Swapping residues in a minibinder against an Asgard sugar epimerase

The target is dTDP-4-dehydrorhamnose 3,5-epimerase from the Asgard group.

Target sequence: MAKRFEKINTKFVDAFILRPKVYEDFRGYFKEVFRQNEFKELGIEAEFVQDNISHSVKHVLRGMHYDNNVDKLVQVVHGKTYHVIVDMRKISPTFKQWQSFILSDANHNMILVPKGFANGFLVLSDLAWVLYKQGTYYTDKGNTILKWNDPSIGIKWPIKNPSLSEQDA

Starting binder: MRESRYFRREFGGEIYDVDIWIEDDDDDDVREVFVQFFNGDENLFFRFRLSDDGKPKALSDDEEDKEFKKLAEKVLKEFMRELR

Modelled complex:
Amino acid sequence: MAKRFEKINTKFVDAFILRPKVYEDFRGYFKEVFRQNEFKELGIEAEFVQDNISHSVKHVLRGMHYDNNVDKLVQVVHGKTYHVIVDMRKISPTFKQWQSFILSDANHNMILVPKGFANGFLVLSDLAWVLYKQGTYYTDKGNTILKWNDPSIGIKWPIKNPSLSEQDA
Amino acid sequence: MRESRYFRREFGGEIYDVDIWIEDDDDDDVREVFVQFFNGDENLFFRFRLSDDGKPKALSDDEEDKEFKKLAEKVLKEFMRELR
């Protein structure tokens, strides 16, 4: 059978880029963005129970946020983002290491963000619609903020003065 | 998006995602162009300043791979011709 998703390594052993098969013609495209049985065949055991969407304008930065109990699958339905993940698991050999990715409606790449990884994104396009699935229901507790420009992490963002909420600043 | 490009391209037997985008700063009239190569094993970002004559100048390399820097310059030249 044709494989609907390609799993691509990152520098982290348990974080992956997932690229869906995209069927294009003159009208646009069709793609599946999640299929649990194929994800399990790829070795991805995360189960997702809640989906969220955000709409953000150019140079908005949302993040960095993490939860030790929440896996996320993040995609950009429209636009282009500079997306960053940071390993915040204190006993991890890659603790405080980060990697960035371009996620867009052109490359169709999705990122699997494991439990205990902080994530955030900077909008590079005029606007972006970001859809993500998460492995547990949202609560007011358990979500931790990591400052986007924390010097102990050293994330290299492509701009210096992003727009952030008061909480994320 | 006229100031952004994505395509896949083979280099040295491996296929890469190539993403290009431009950042403008209205305050100092500076345009910078970013080129990213990604295939899982490699994740390389290059940053160039654009002058009025259209010749890109490398500002800093987040990754110090001279072969990929030359490829980024070539890809950027192709991209800049398409913006005209």

Every structure and binding effect described here is a computer prediction, not a measurement.

1. Q: What does D19→M + D62→Y do to the starting binder? A: It ranks far lower, and no reliable binding pose emerges. Binder D19 forms a salt bridge with target K80 and a hydrogen bond with N107, while binder D62 pairs with target K156. Neither replacement is charged, so losing both salt bridges is a plausible cause. The starting design remains the incumbent.

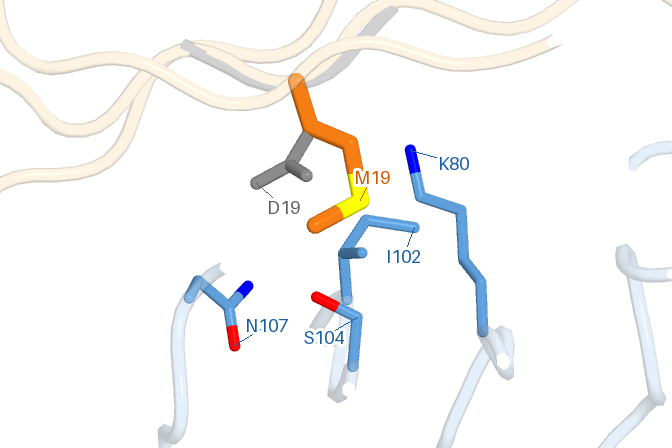
D19→M laid onto the incumbent's pose near target K80, I102 and N107, with the old side chain gray, the new one orange and target residues blue. Throughout, dashed lines are the polar contacts of just the one model drawn; a bond that most other predictions lack is treated as absent in the text.

2. Q: How does W21→F + F38→Q fare? A: Computed binding goes down. The smaller ring at binder position 21 keeps target I102, L124 and P158 but no longer reaches Y82. Binder Q38 gives up target I8 and gains a hydrogen bond to the S100 backbone. The backbone hydrogen bond between binder I20 and target K80 also disappears, and new contacts from binder D41 apparently do not compensate. Neither swap is kept.

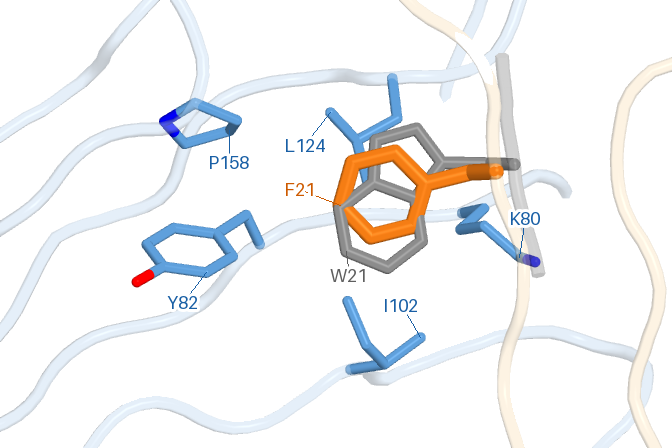
W21→F beside target Y82, I102, L124 and P158.

3. Q: What follows from S4→R + F34→Y + G40→L? A: The combination is computed to be strongly unfavorable, with no dependable pose. Binder S4 hydrogen-bonds to target K80, where arginine could meet charge repulsion. Binder F34 rests on target P158, and G40 lies in a loop grazing target I8 and N9. Added bulk at either position might also interfere.

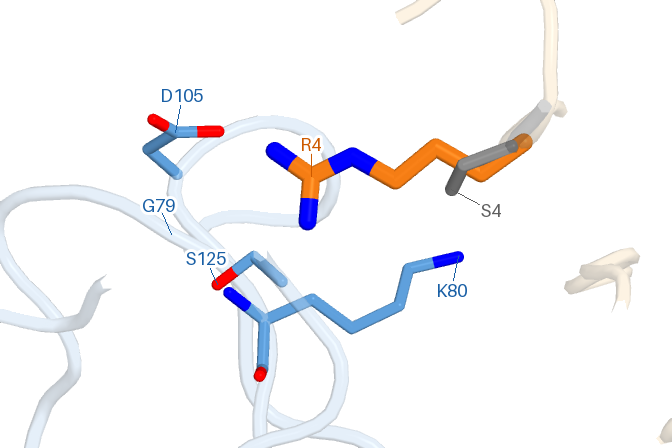
S4→R laid onto the incumbent's pose near target K80, D105 and S125.

4. Q: Where does D17→L + N39→F + G40→N rank? A: Far lower, and the model cannot place it with confidence. Binder D17 makes a salt bridge with target R19 and a hydrogen bond with N109, and a leucine side chain can supply neither. Binder N39 and G40 hardly meet the target, though changing them could disturb their loop.

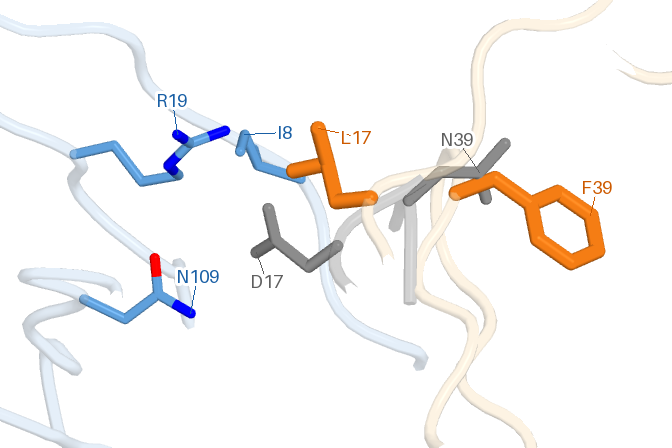
D17→L and N39→F near target I8, R19 and N109.

5. Q: What is the effect of Y6→R + E23→N? A: Computed binding drops sharply, leaving no trustworthy pose. In the incumbent, binder Y6 lies against target A106 and N107, while binder E23 hydrogen-bonds to target H59 and touches I159. Losing the ring may matter, as may a more positive binder facing the target's lysines and arginine.

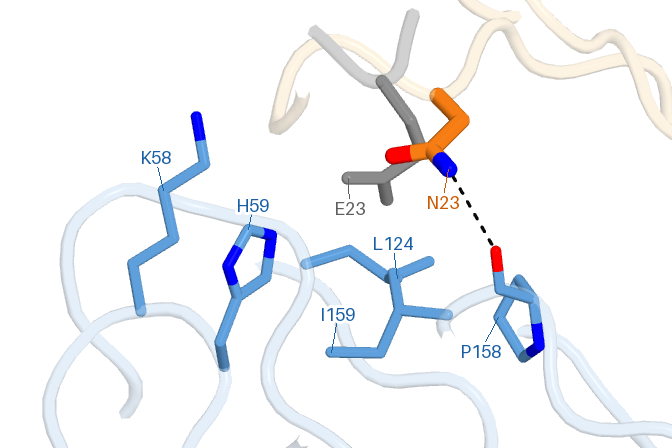
E23→N near target K58, H59 and I159.

6. Q: How does M1→I + Y6→Q + W21→Y compare? A: This candidate ranks much lower and has no settled pose. Binder M1 only brushes the target, so the two aromatic positions are likelier causes. Glutamine removes the ring beside target A106, and tyrosine is smaller than binder W21, which spans the hydrophobic patch of target Y82, I102, L124 and P158.

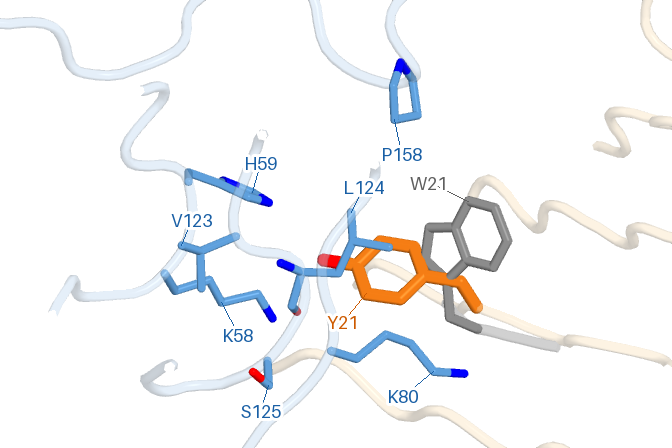
W21→Y laid onto the incumbent's pose near target K80, L124 and P158.

7. Q: What happens with E23→F + N43→H + D62→E? A: Computed binding goes down. Binder F23 spreads over target K58, H59, L124 and I159 but cannot make the hydrogen bond to H59. Binder H43 still hydrogen-bonds to target S100 and now touches W98. Binder E62, despite keeping its charge, loses the salt bridge to target K156. The extra packing may not repay the lost polar contacts, and the incumbent stays.

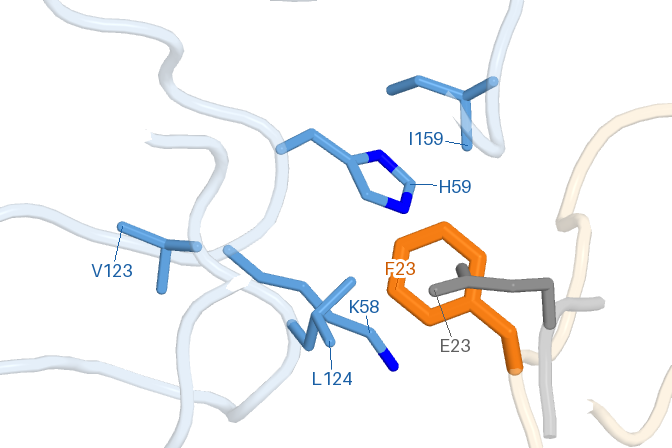
E23→F among target K58, H59, L124 and I159.

8. Q: What comes of S4→N + F38→Y? A: The pair is computed to be unfavorable. Binder N4 preserves the hydrogen bond to target K80. Binder Y38 keeps target I17 and F101, trading contact with I8 for a hydrogen bond to the N9 backbone, while binder F45 leaves target S100. These modest shifts do not clearly explain the decline.

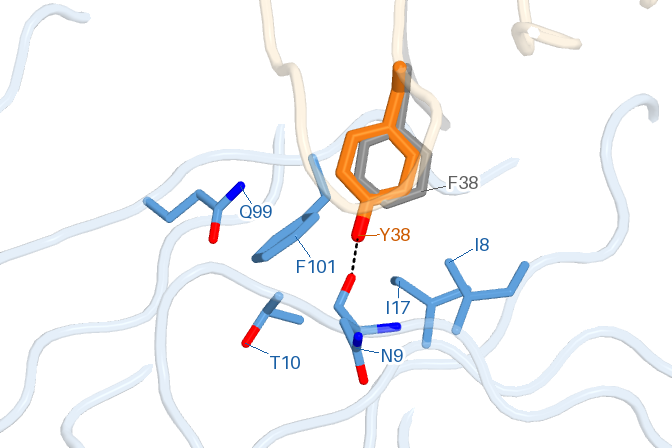
F38→Y near target I8, N9, I17 and F101.

9. Q: How does the binder respond to E23→K + F34→L + F45→M? A: It ranks far lower, with no convincing pose. Lysine reverses the charge of binder E23 next to target K58 and H59, which could be repulsive. The other swaps remove the rings resting on target P158 and Y82, so the cause cannot be assigned to one position.

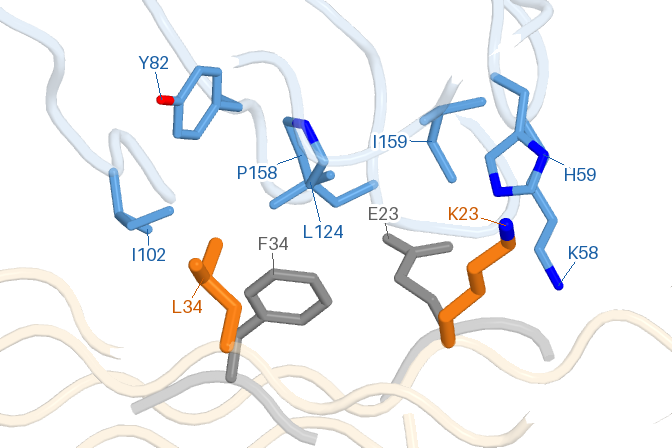
E23→K and F34→L near target K58, H59, Y82 and P158.

10. Q: What does R5→K + Y6→Q change? A: Computed binding falls. Binder position 5 stays positive and only skims target K80 either way. Binder Q6 keeps target N107 but loses A106, suggesting that tyrosine covers this loop better. The salt bridge from binder D62 to target K156 also goes. The pair is dropped.

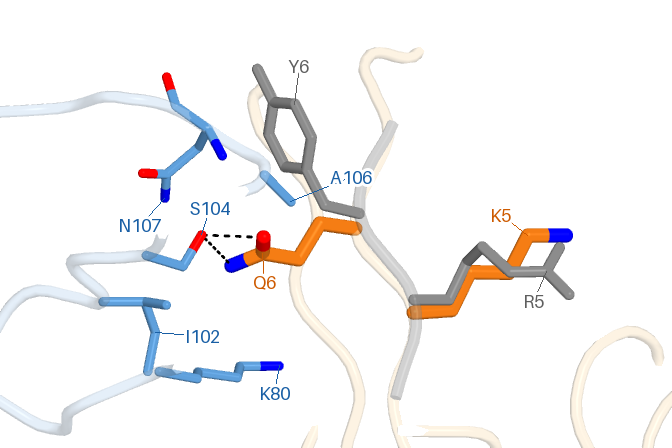
Y6→Q and R5→K near target K80, A106 and N107.

11. Q: Where does I20→Y + E23→D + N39→K land? A: It ranks lower. Binder Y20 retains the backbone hydrogen bond to target K80, and K39 finds no lasting partner. The shorter binder D23 keeps its hydrogen bond to target H59 and gains a salt bridge with K58, but stops packing against H59 and I159. Binder D19 and D62 lose their salt bridges to target K80 and K156, which may outweigh the gain. The starting design is still the incumbent.

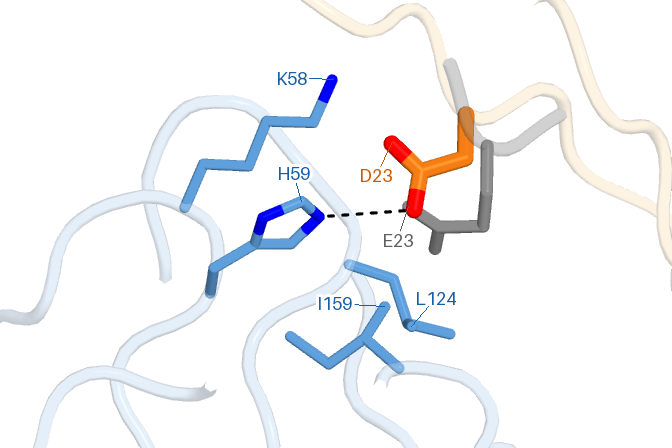
E23→D beside target K58, H59 and I159.

12. Q: What is the result of D41→P + N43→T? A: Computed binding goes up. Binder T43 keeps the hydrogen bond to the target S100 backbone and adds one to Q99. Binder D41 had no stable partner, whereas P41 lightly meets target N9, T10, K11 and Q99 and may stiffen its loop. Binder Q36 gains hydrogen bonds to target S100 and the I102 backbone, although binder D19 loses its bond to target N107. Both swaps enter the new incumbent, and their separate shares are unknown.

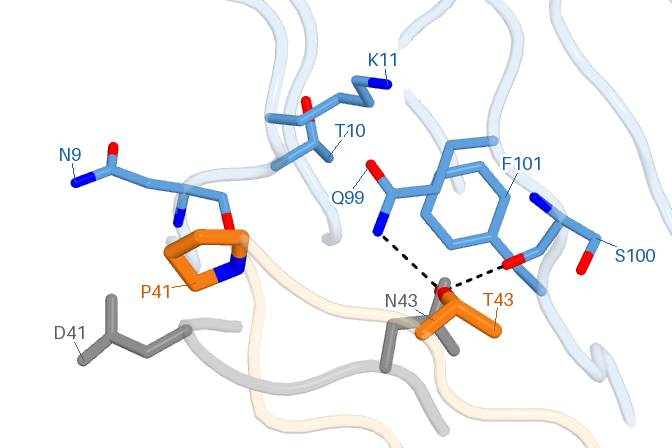
N43→T and D41→P near target N9, K11, Q99 and S100.

13. Q: How does F38→Q + F45→V + M80→L perform on this incumbent? A: It ranks higher. Binder Q38 loses target I8 but still lies against I17 and F101, and its amide adds a hydrogen bond to the S100 backbone. Binder V45 gives up phenylalanine's contacts with target Y82 and P158, and binder position 80, in a helix, stays off the interface. Binder D19 now packs against target K80, and binder P41 against target N9, while binder S4 and Q36 lose their hydrogen bonds to the target. F38→Q also appeared in candidate 2, which ranked lower, so it cannot simply take the credit. All three swaps carry forward.

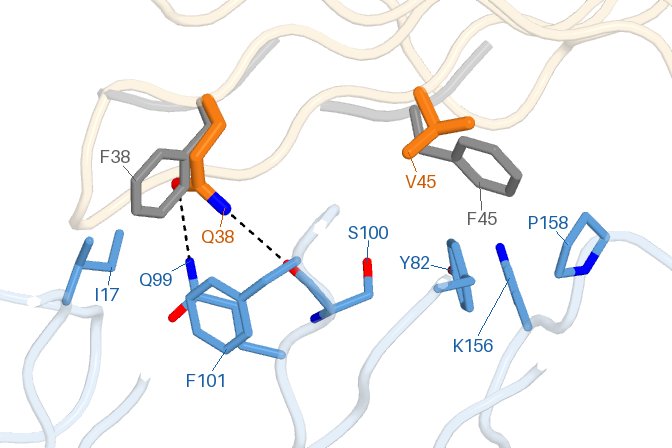
F38→Q and F45→V near target I17, Y82, S100, F101 and P158.

14. Q: What does Y6→L + D17→E + D19→E do? A: The set is computed to be highly unfavorable, and no reliable pose is found. Both binder acids keep their charge but grow longer, which may misalign their salt bridges with target R19 and K80. Leucine also replaces the ring against target A106 and N107, so length is only one possible explanation.

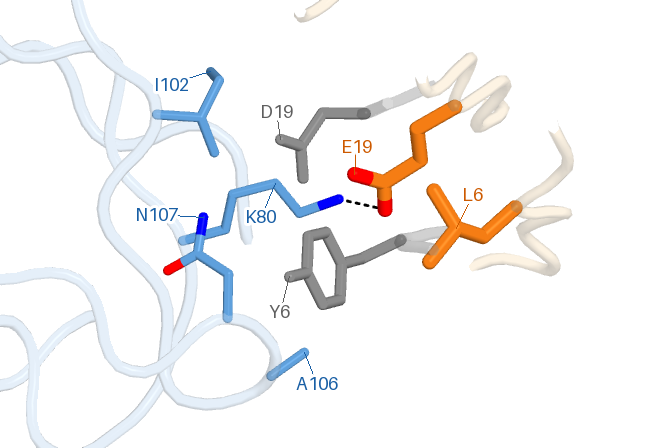
D19→E and Y6→L near target K80, I102, A106 and N107.

15. Q: How does Y6→L + I20→L + F34→W rank? A: Much lower, without a dependable pose. Binder I20 bonds to target K80 through its backbone, which leucine could also do, though it favors strands less. Tryptophan at binder position 34 might crowd target P158, and the Y6 ring is again missing. The incumbent stays.

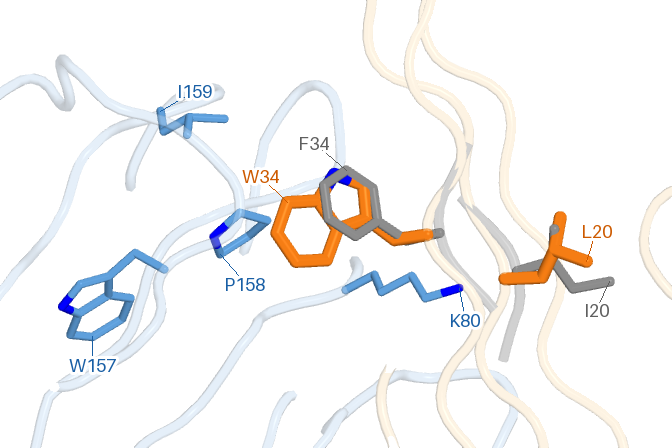
F34→W and I20→L laid onto the incumbent's pose near target K80, W157 and P158.

The best design overall is candidate 13, which carries F38→Q + D41→P + N43→T + F45→V + M80→L. It ranks higher than the start, and its interface is predicted with confidence.

Final binder: MRESRYFRREFGGEIYDVDIWIEDDDDDDVREVFVQFQNGPETLVFRFRLSDDGKPKALSDDEEDKEFKKLAEKVLKEFLRELR

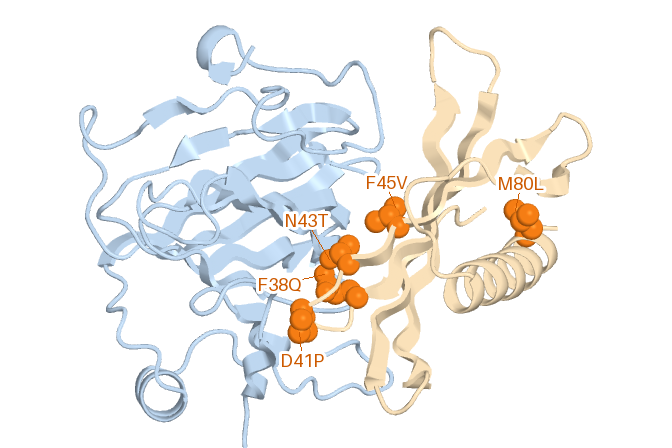
The whole final complex, with the target pale blue, the binder pale orange and side chains that differ from the start as orange spheres.

What does this target want from a binder? No swap was tested alone, so each preference is an inference. The predictions favor an intact second binder strand: short acids at D17 and D19 for target R19 and K80, a backbone hydrogen bond from I20 to target K80, and a large aromatic at W21 over target Y82, I102, L124 and P158. At binder E23, they favor an acid long enough to both bond to target H59 and touch I159. On either side, they favor the rings of binder Y6 against target A106 and N107, and of binder F34 against target P158.

The room for change appears to lie around the binder loop joining the third and fourth strands. There the predictions favor proline at 41, near target N9, together with polar Q38 and T43, which hydrogen-bond to the target S100 backbone, with T43 also reaching Q99. A ring at binder position 45 appears dispensable in that setting.

The predictions argue against neutralizing or lengthening binder D17 and D19, shrinking W21, replacing Y6 or F34, and placing positive charge near target K58 or K80. Extra packing or a new salt bridge is not enough to raise computed binding when it comes at the cost of these established contacts.